A phenylalanine on one of the target's helices met both chains of the starting antibody, with acidic residues to one side and a hydrophobic patch to the other. The target was a DUF982 domain-containing protein from Phyllobacteriaceae, possibly a single domain of it.

Target sequence: MGARSFPPLWITFPGATPRRVDNAFEALECLNDDWPKRDSSWRHAFQACRDALDGFIPAMAARRAFVTALQVVDAEITDEPRQRVPVDVEPRTSATRE

Starting Fv: VH: QVQLQESGPGLVAPSQSLSITCTVSGFELEKSAINWVRQPPGKGLEWLGMIMVFDLEQYNSALKSRLSISKDNSKSQVFLKMNSLHTDDTARYYCARGGKFSLAYWGQGTTLTVSS VL: DIVLTQSPASLSASVGETVTITCRASGNIYNRLAWYQQKQGKSPQLLVYSASYRADGVPSRFSGSGSGTQYSLKINSLQPEDFGSYYCQHTQSEQRTFGGGTKLEIK

Predicted structure:
């Protein structure tokens, strides 16, 4: 749904593989499944994403809360992915182009 | 060790309601996402819906009007309710734990037959 | 809603052969694709997530690839235990849809 969608984020938690998130529901799945600590920033982001999913706030407001919570947990964030490096490795993020 | 186990009535008449229970262990249900998937005999897999923290629910849009998912964290149980059963609802019903945009842990499933 | 079309619907192959199963999406799913193996009478098991990452414990002979609307699961050097059905699943947005499945029979 367009109202729940926002400009994509490519996120990588420490020691994990990269993931693309472009809407409030996918953000809620990350908050639920992948978060290292459920502190106040997590709770605020979860609530904002849920409110956006329900149509109570703009998706961009949820995106901003989500980015803030990601920064608190030291997740790597980019607006566009690096290209994947052609190297066979254990689960890790590696996408590079000049 | 992560485990999920489904239990249900086995046989139900058309137009009645279904309630299937997923009992989990080896992880905190309160902090997890649980999905329901069914498989009619000889056919493929169909996602039904999910429930996550704070009882946030999402359903297969084609079935949403007949489905309800709920949970009891203190009993480590998740419940699937489906109303207005048809013979086409005959299937094996699975619960599975979500994560990484995928379903890594599955129960063994329970068979529901909808027949007069 | 995004529809996944798997092909082939069935195939037969010998132990030691390499096979490829494909999954086409009706719209871009941005690598949000998982592959599952289901052996006869058993629950599905996750093989690949995010199009190309093997789940824990999955042998390296399984590999996923693709992007956009075209995805593949490749099985190198088939083993007797690889027969069964294979399903792709997209997780784009708020819906989760499975492909129709591919039945792999080993001679």
């Amino acid at each position: 749904m367009g109202a729940r969608s926002f400009p994509p984020l490519w996120i990588t938690f420490p020691g994990a593989t990269p993931r693309r998130v472009d809407n409030a529901f996918e953000a809620l799945e990350c908050l639920n499944d992948d978060w290292p600590k459920r502190d106040s920033s997590w709770r605020h982001a979860f609530q904002a994403c849920r409110d956006a999913l329900d149509g109570f706030i703009p998706a961009m407001a949820a995106r901003r809360a989500f980015v803030t919570a990601l920064q608190v947990v030291d997740a790597e964030i980019t607006d566009e992915p690096r290209q994947r490096v052609p190297v066979d490795v254990e689960p890790r993020t590696s996408a590079t182009r000049e | 060790q992560v485990q999920l186990q489904e239990s249900g009535p086995g046989l139900v008449a058309p137009s009645q309601s279904l309630s299937i229970t997923c009992t989990v262990s080896g992880f905190e249900l309160e902090k997890s996402a649980i999905n329901w998937v069914r498989q009619p005999p000889g056919k493929g897999l169909e996602w039904l819906g999910m429930i996550m923290v704070f009882d946030l629910e999402q359903y297969n849009s084609a079935l949403k009007s007949r489905l309800s998912i709920s949970k009891d964290n203190s009993k480590s149980q998740v419940f699937l309710k489906m109303n207005s059963l048809h013979t086409d609802d005959t299937a094996r019903y699975y619960c599975a734990r979500g994560g990484k945009f995928s379903l890594a842990y599955w129960g063994q499933g329970t068979t529901l037959t909808v027949s007069s | 809603d995004i529809v996944l079309t798997q092909s082939p619907a069935s195939l037969s192959a010998s132990v030691g052969e390499t096979v490829t199963i494909t999954c086409r999406a009706s719209g871009n799913i941005y690598n949000r694709l998982a592959w599952y193996q289901q052996k006869q009478g058993k629950s599905p098991q996750l093989l690949v997530y995010s199009a190309s990452y093997r789940a824990d414990g999955v042998p390296s002979r399984f590999s996923g690839s693709g992007s956009g609307t075209q995805y593949s699961l490749k099985i190198n050097s088939l083993q007797p235990e690889d027969f069964g059905s294979y399903y792709c699943q997209h997780t784009q947005s708020e819906q989760r849809t499975f492909g129709g499945g591919t039945k792999l029979e080993i001679k």

All structures and outcomes here were computational predictions, and none was measured at the bench. Antibody residues are marked HC (heavy chain) or LC (light chain) and numbered sequentially along each chain; unmarked residues belong to the target. Each mutant was made from, and compared with, the incumbent, the best design up to that point.

## LC Gln92Lys

LC Gln92, in CDR-L3, only grazed Asp22 and Glu26. Its replacement by lysine was predicted to improve binding, and the mutant became the incumbent. The lysine formed salt bridges with both residues and lay against Glu26, suggesting that this acidic spot rewarded a long, positively charged side chain.

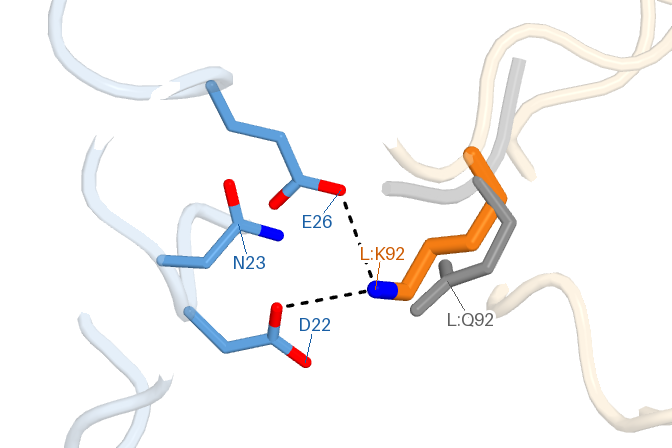
LC Gln92Lys with Asp22, Asn23 and Glu26; in all close-ups the old side chain is gray, the new one orange and the target's residues blue. The close-ups each come from a single predicted structure, whose polar contacts are dashed; some don't hold up in repeat predictions, and the text doesn't count them.

## HC Gln58Phe

In CDR-H2, HC Gln58 rested against Phe25. With phenylalanine there, predicted binding was stronger, and the mutation was carried forward. The ring reached Leu53 as well as Phe25, probably covering this hydrophobic surface better than a polar amide could. Backbone hydrogen bonds also appeared from HC Ala33 and HC Gly99 to Asp33, while HC Glu30 took over the bond to Arg38 from HC Lys31.

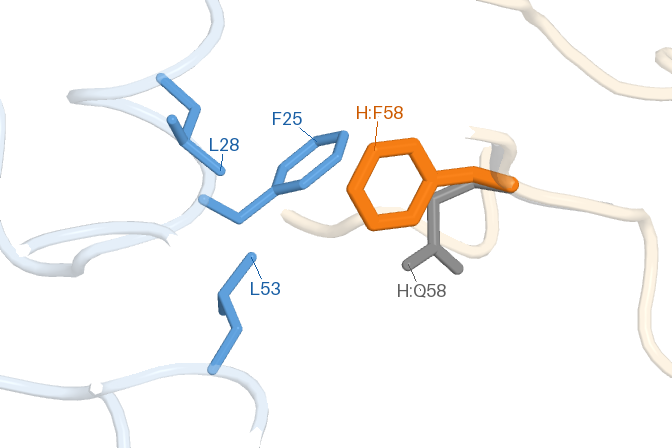
HC Gln58Phe with Phe25, Leu28 and Leu53, the old binder overlaid on the new pose.

## HC Lys100Gln

HC Lys100, in CDR-H3, made a backbone hydrogen bond with Asp34. The glutamine mutant came out behind in the prediction and was dropped. Although the new residue touched Glu29 and hydrogen-bonded to Asp33 and Asp34, the antibody moved, losing the bonds from HC Glu30 to Arg38 and from HC Ala33 to Asp33. Those losses may have outweighed the local gains.

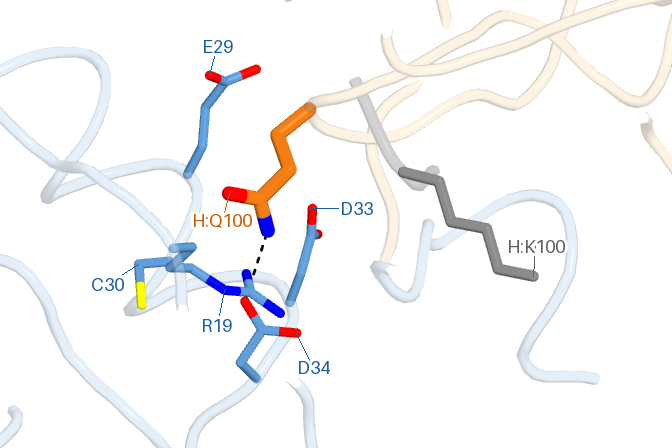
HC Lys100Gln with Arg19, Glu29, Cys30, Asp33 and Asp34, the old binder overlaid on the new pose.

## LC Ser93Thr

LC Ser93 of CDR-L3 had only marginal contact with Phe25. Threonine was predicted to be tolerated, without advantage, and the incumbent stood. It merely brushed Arg4 and Phe25, so the extra methyl group apparently found little to bury.

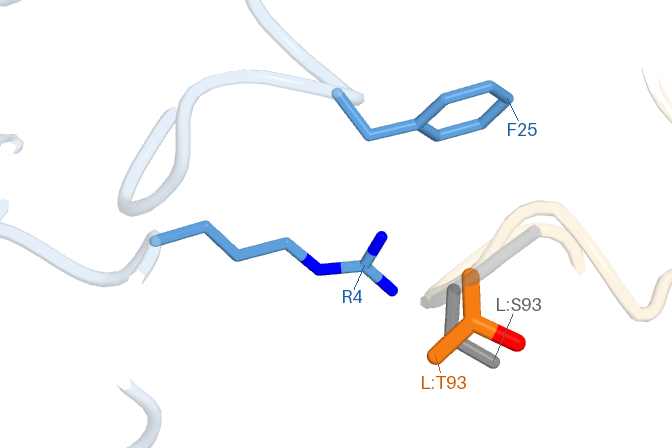
LC Ser93Thr with Arg4 and Phe25.

## HC Gly99Thr

The backbone of HC Gly99, in CDR-H3, was hydrogen-bonded to Asp33. Threonine was predicted to impair binding and was not kept. That bond disappeared, as did the one from HC Ala33, and the antibody settled differently. A branched side chain probably hindered the close approach that glycine allowed.

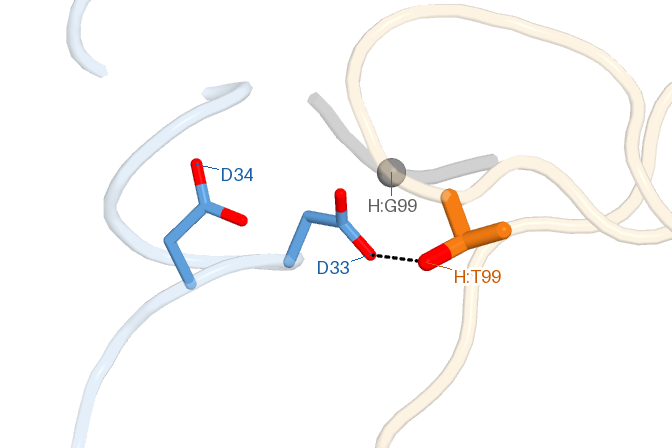
HC Gly99Thr with Asp33 and Asp34.

## HC Phe54Leu and LC Tyr30Phe

HC Phe54 (CDR-H2) lay against Trp42 and Phe46, and LC Tyr30 (CDR-L1) against Arg20. Changing them to leucine and phenylalanine, respectively, was predicted to be severely damaging, and the pair was discarded. Both kept their partners, but the antibody was displaced, the CDR-H1 bonds to Arg38 and Asp33 broke, and LC Arg32 came close to the like-charged Arg19. Leucine may have fitted the aromatic patch less well, though neither mutation was tested alone.

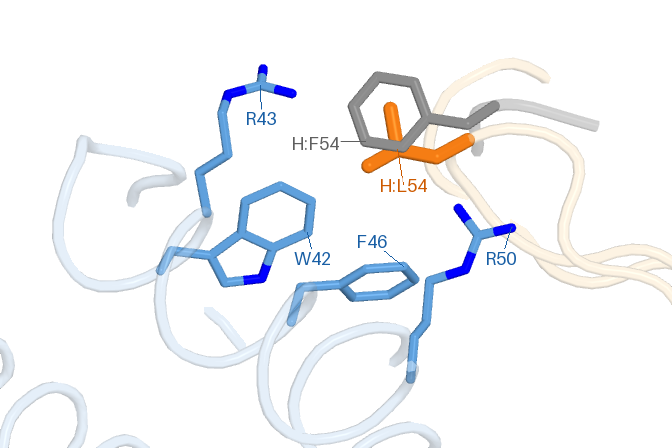
HC Phe54Leu with Trp42, Arg43, Phe46 and Arg50.

## LC Arg96Lys

LC Arg96, in CDR-L3, formed a salt bridge with Glu29. Lysine left predicted binding essentially unchanged and was not adopted. It preserved the bridge and touched Phe25, which HC Met50 no longer did. Either positive side chain seemed able to serve Glu29.

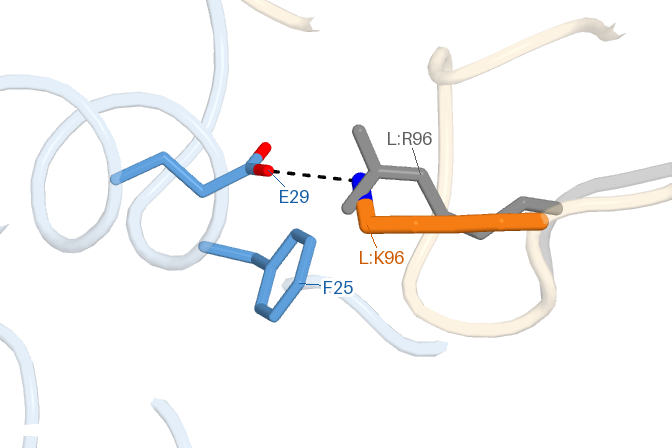
LC Arg96Lys with Phe25 and Glu29.

## LC Asn31Ser

In CDR-L1, LC Asn31 just reached Arg82. The serine mutant came out level in the prediction, leaving the incumbent in place. Serine had no persistent contact with the target, implying that the original contact had contributed little.

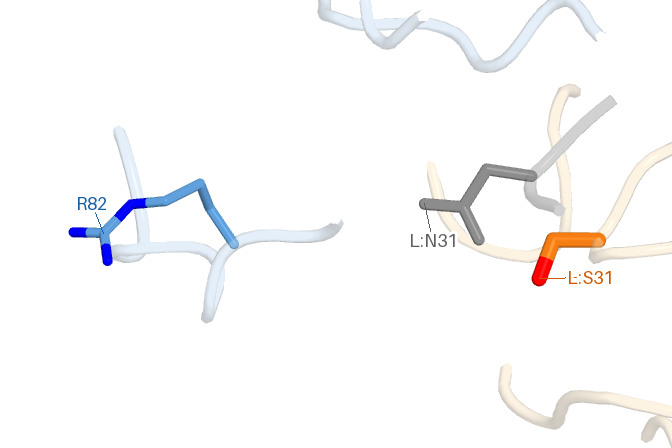
LC Asn31Ser with Arg82.

## LC Arg96Gly

LC Arg96, the partner of Glu29, was next changed to glycine. Predicted binding was weaker, and arginine was retained. Glycine made no lasting contact with the target. Since lysine had been tolerated, the lost salt bridge was the likely cause, although glycine could also have loosened the loop.

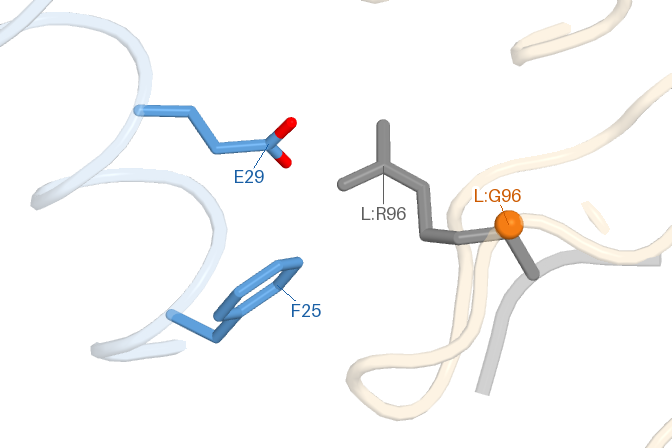
LC Arg96Gly with Phe25 and Glu29.

## HC Lys100Gln and LC Arg32Ser

This mutant combined glutamine in place of HC Lys100, whose backbone bonded to Asp34, with serine in place of LC Arg32. That CDR-L1 arginine had lain against Glu26, forming a salt bridge, and had hydrogen-bonded to the backbone of Arg20. The pair was predicted to be advantageous and became the incumbent.

The glutamine kept the Asp34 bond, and the serine hydrogen-bonded to Glu26. LC Lys92 gained a backbone bond with Asn23, LC Tyr49 settled against Thr17, and HC Met52 regained Phe25. Because HC Lys100Gln alone had been unfavorable, the gain evidently required the serine, by itself or in combination. Removing a bulky cation near Arg19 and Arg20 may have eased crowding and repulsion while LC Lys92 still paired with Glu26.

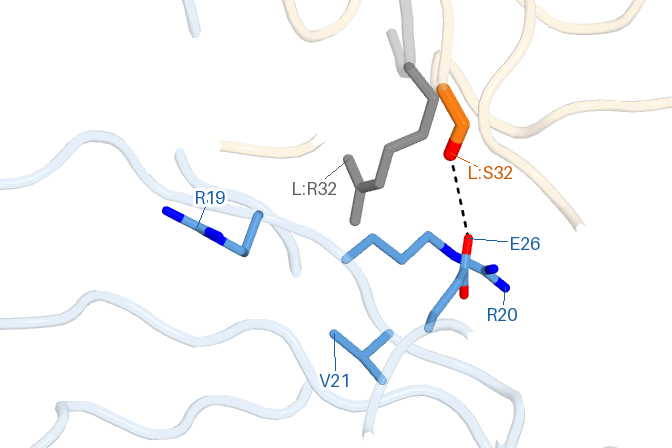
LC Arg32Ser with Arg19, Arg20, Val21 and Glu26.

## HC Lys31Glu and LC Ser52Gly

HC Lys31 (CDR-H1) skimmed Asn32, Asp33 and Arg38, while LC Ser52 (CDR-L2) hydrogen-bonded to Arg84. Glutamate and glycine at these respective positions were together predicted to be neutral and were not kept. The glutamate remained as loosely engaged as the lysine, and the Arg84 bond was lost. Both positions appeared peripheral, unless their effects cancelled.

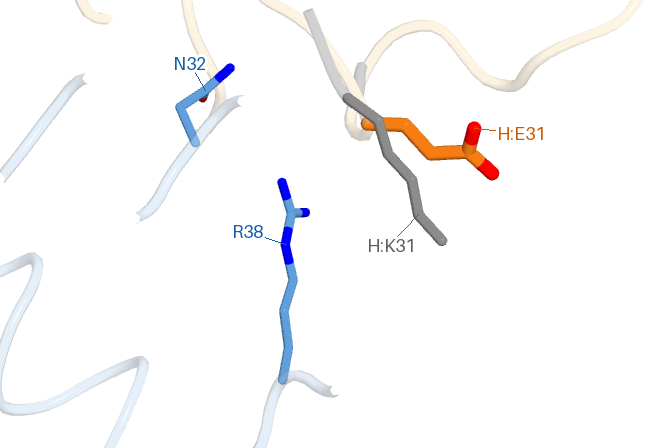
HC Lys31Glu with Asn32 and Arg38.

## HC Phe101Leu

HC Phe101, in CDR-H3, spanned Arg19, Glu26, Glu29 and Cys30. Leucine was predicted to be damaging and was rejected. It retained only Arg19, and the antibody shifted, losing the bond from HC Ala33 to Asp33. The smaller side chain probably could not reach the acidic helix and offered nothing in compensation.

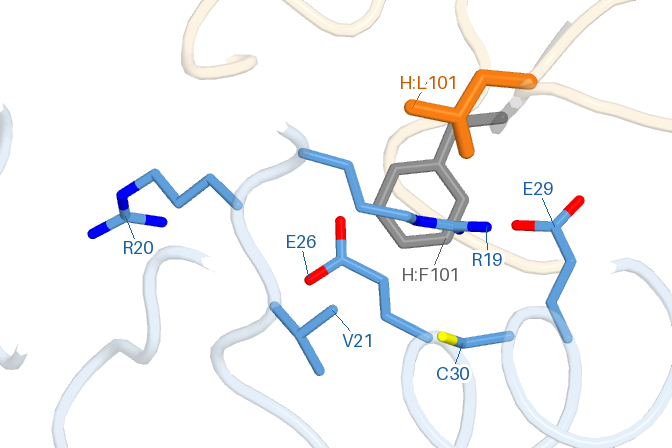
HC Phe101Leu with Arg19, Arg20, Val21, Glu26, Glu29 and Cys30.

## HC Phe101Lys and LC Tyr49Asn

Here lysine replaced HC Phe101, with its contacts to Arg19, Glu26, Glu29 and Cys30, and asparagine replaced the framework residue LC Tyr49, which lay against Thr17 and hydrogen-bonded to it. The prediction showed no clear difference, so the incumbent remained. The lysine touched Arg19 and formed salt bridges with Glu26 and Glu29, whereas the asparagine lost Thr17. Charge pairing may have substituted for the ring's packing as leucine could not, although the lysine's effect was not isolated.

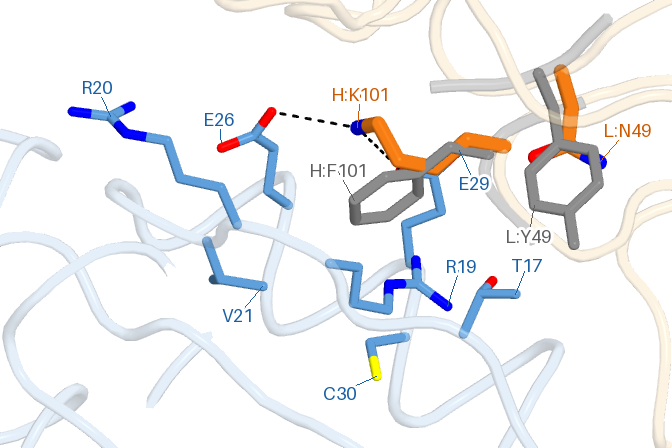
HC Phe101Lys and LC Tyr49Asn with Thr17, Arg19, Arg20, Val21, Glu26, Glu29 and Cys30.

## HC Phe58Arg

HC Phe58 covered Phe25 and Leu53. With arginine in its place, the mutant fell behind in the prediction and was set aside. Like the original glutamine, arginine reached Phe25 but not Leu53, and the bond from HC Gly99 to Asp33 was also lost. The series suggested that this position needed hydrophobic surface more than length.

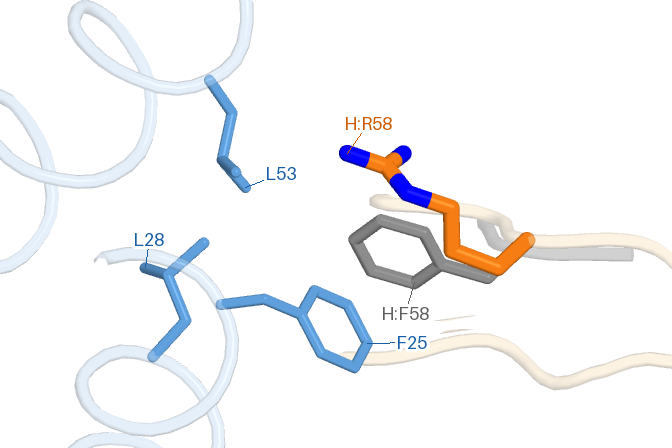
HC Phe58Arg with Phe25, Leu28 and Leu53.

## HC Gly99Phe

HC Gly99, bonded through its backbone to Asp33, was changed to phenylalanine. This was predicted to impair binding, and glycine stayed. The new residue only glanced off Asp33 and Asp34, and backbone bonds to both were lost, including those from HC Ala33 and HC Gln100. As with threonine, a side chain seemed to obstruct the main chain's approach.

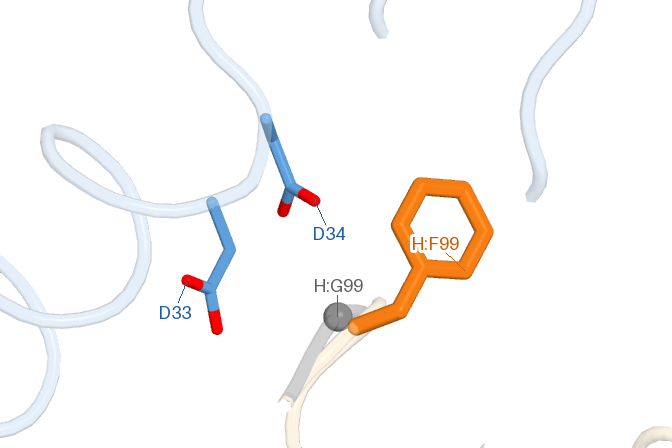
HC Gly99Phe with Asp33 and Asp34.

## HC Glu30Leu

HC Glu30, in CDR-H1, held Arg38 through a backbone hydrogen bond. Leucine was predicted to be tolerated but did not displace the incumbent. The bond survived, as might be expected of a contact that did not rely on the glutamate's charge.

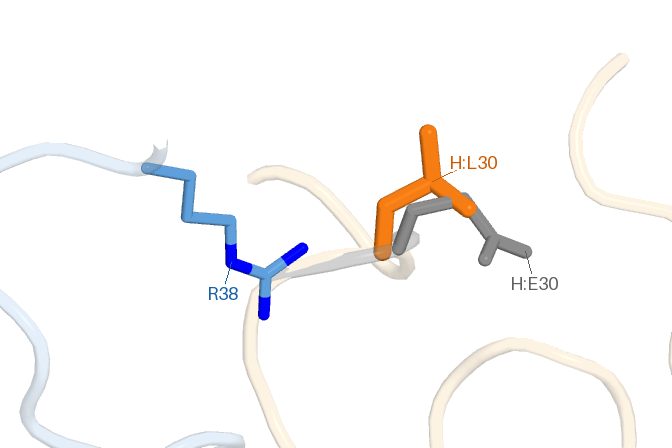
HC Glu30Leu with Arg38.

## LC Tyr30Asp

LC Tyr30 leaned on Arg20. Aspartate made no appreciable difference to predicted binding and was not carried forward. It kept that contact and added a salt bridge with Arg20, but also sat near the like-charged Asp22, so attraction and repulsion may have offset each other.

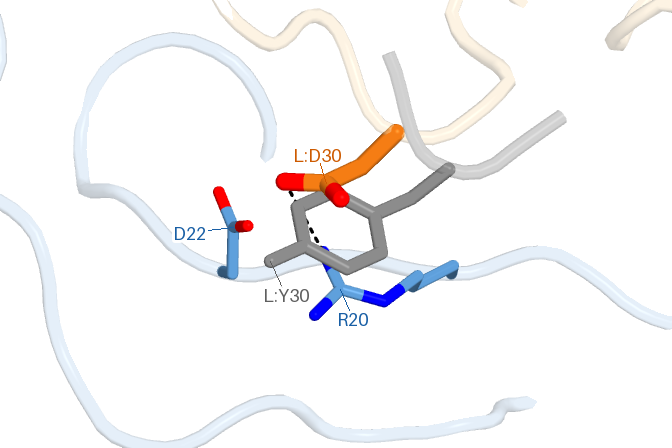
LC Tyr30Asp with Arg20 and Asp22.

## What the predictions favored

The best design overall carried HC Gln58Phe, HC Lys100Gln, LC Arg32Ser and LC Gln92Lys. It came out far ahead of the starting antibody in the prediction, and its interface was modelled with confidence.

Final Fv: VH: QVQLQESGPGLVAPSQSLSITCTVSGFELEKSAINWVRQPPGKGLEWLGMIMVFDLEFYNSALKSRLSISKDNSKSQVFLKMNSLHTDDTARYYCARGGQFSLAYWGQGTTLTVSS VL: DIVLTQSPASLSASVGETVTITCRASGNIYNSLAWYQQKQGKSPQLLVYSASYRADGVPSRFSGSGSGTQYSLKINSLQPEDFGSYYCQHTKSEQRTFGGGTKLEIK

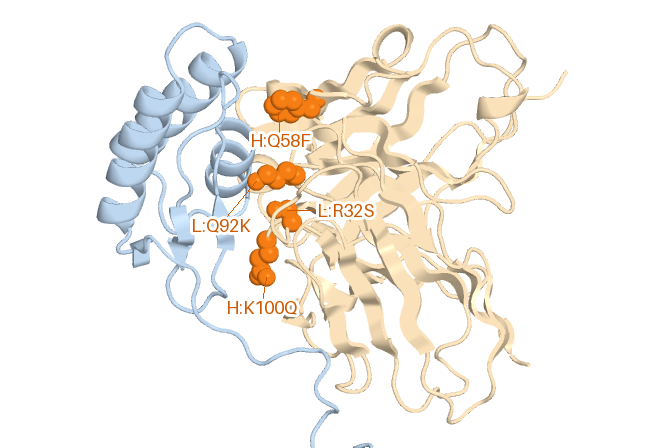
The final complex, with the target pale blue, the binder pale orange and side chains that differ from the start as orange spheres.

On the hydrophobic patch, the predictions favored phenylalanine at HC 58, across Phe25 and Leu53. HC Phe54 over Trp42 and Phe46 was also worth preserving, though the evidence came only from a double mutant. The acidic residues called for well-placed positive charge: lysine at LC 92 for Asp22 and Glu26, and arginine or lysine at LC 96 for Glu29. HC 101 suited a side chain able to reach Glu26 and Glu29, either phenylalanine or possibly lysine. Near Arg19 and Arg20, a small polar serine at LC 32 was preferred to arginine, at least alongside HC Gln100. Asp33, Asp34 and Arg38 were held by the antibody's backbone, an arrangement best served by glycine at HC 99.

The predictions argued against adding bulk at HC 99, placing polar or charged residues at HC 58, shrinking HC 101 to leucine, or removing the charged side chain at LC 96.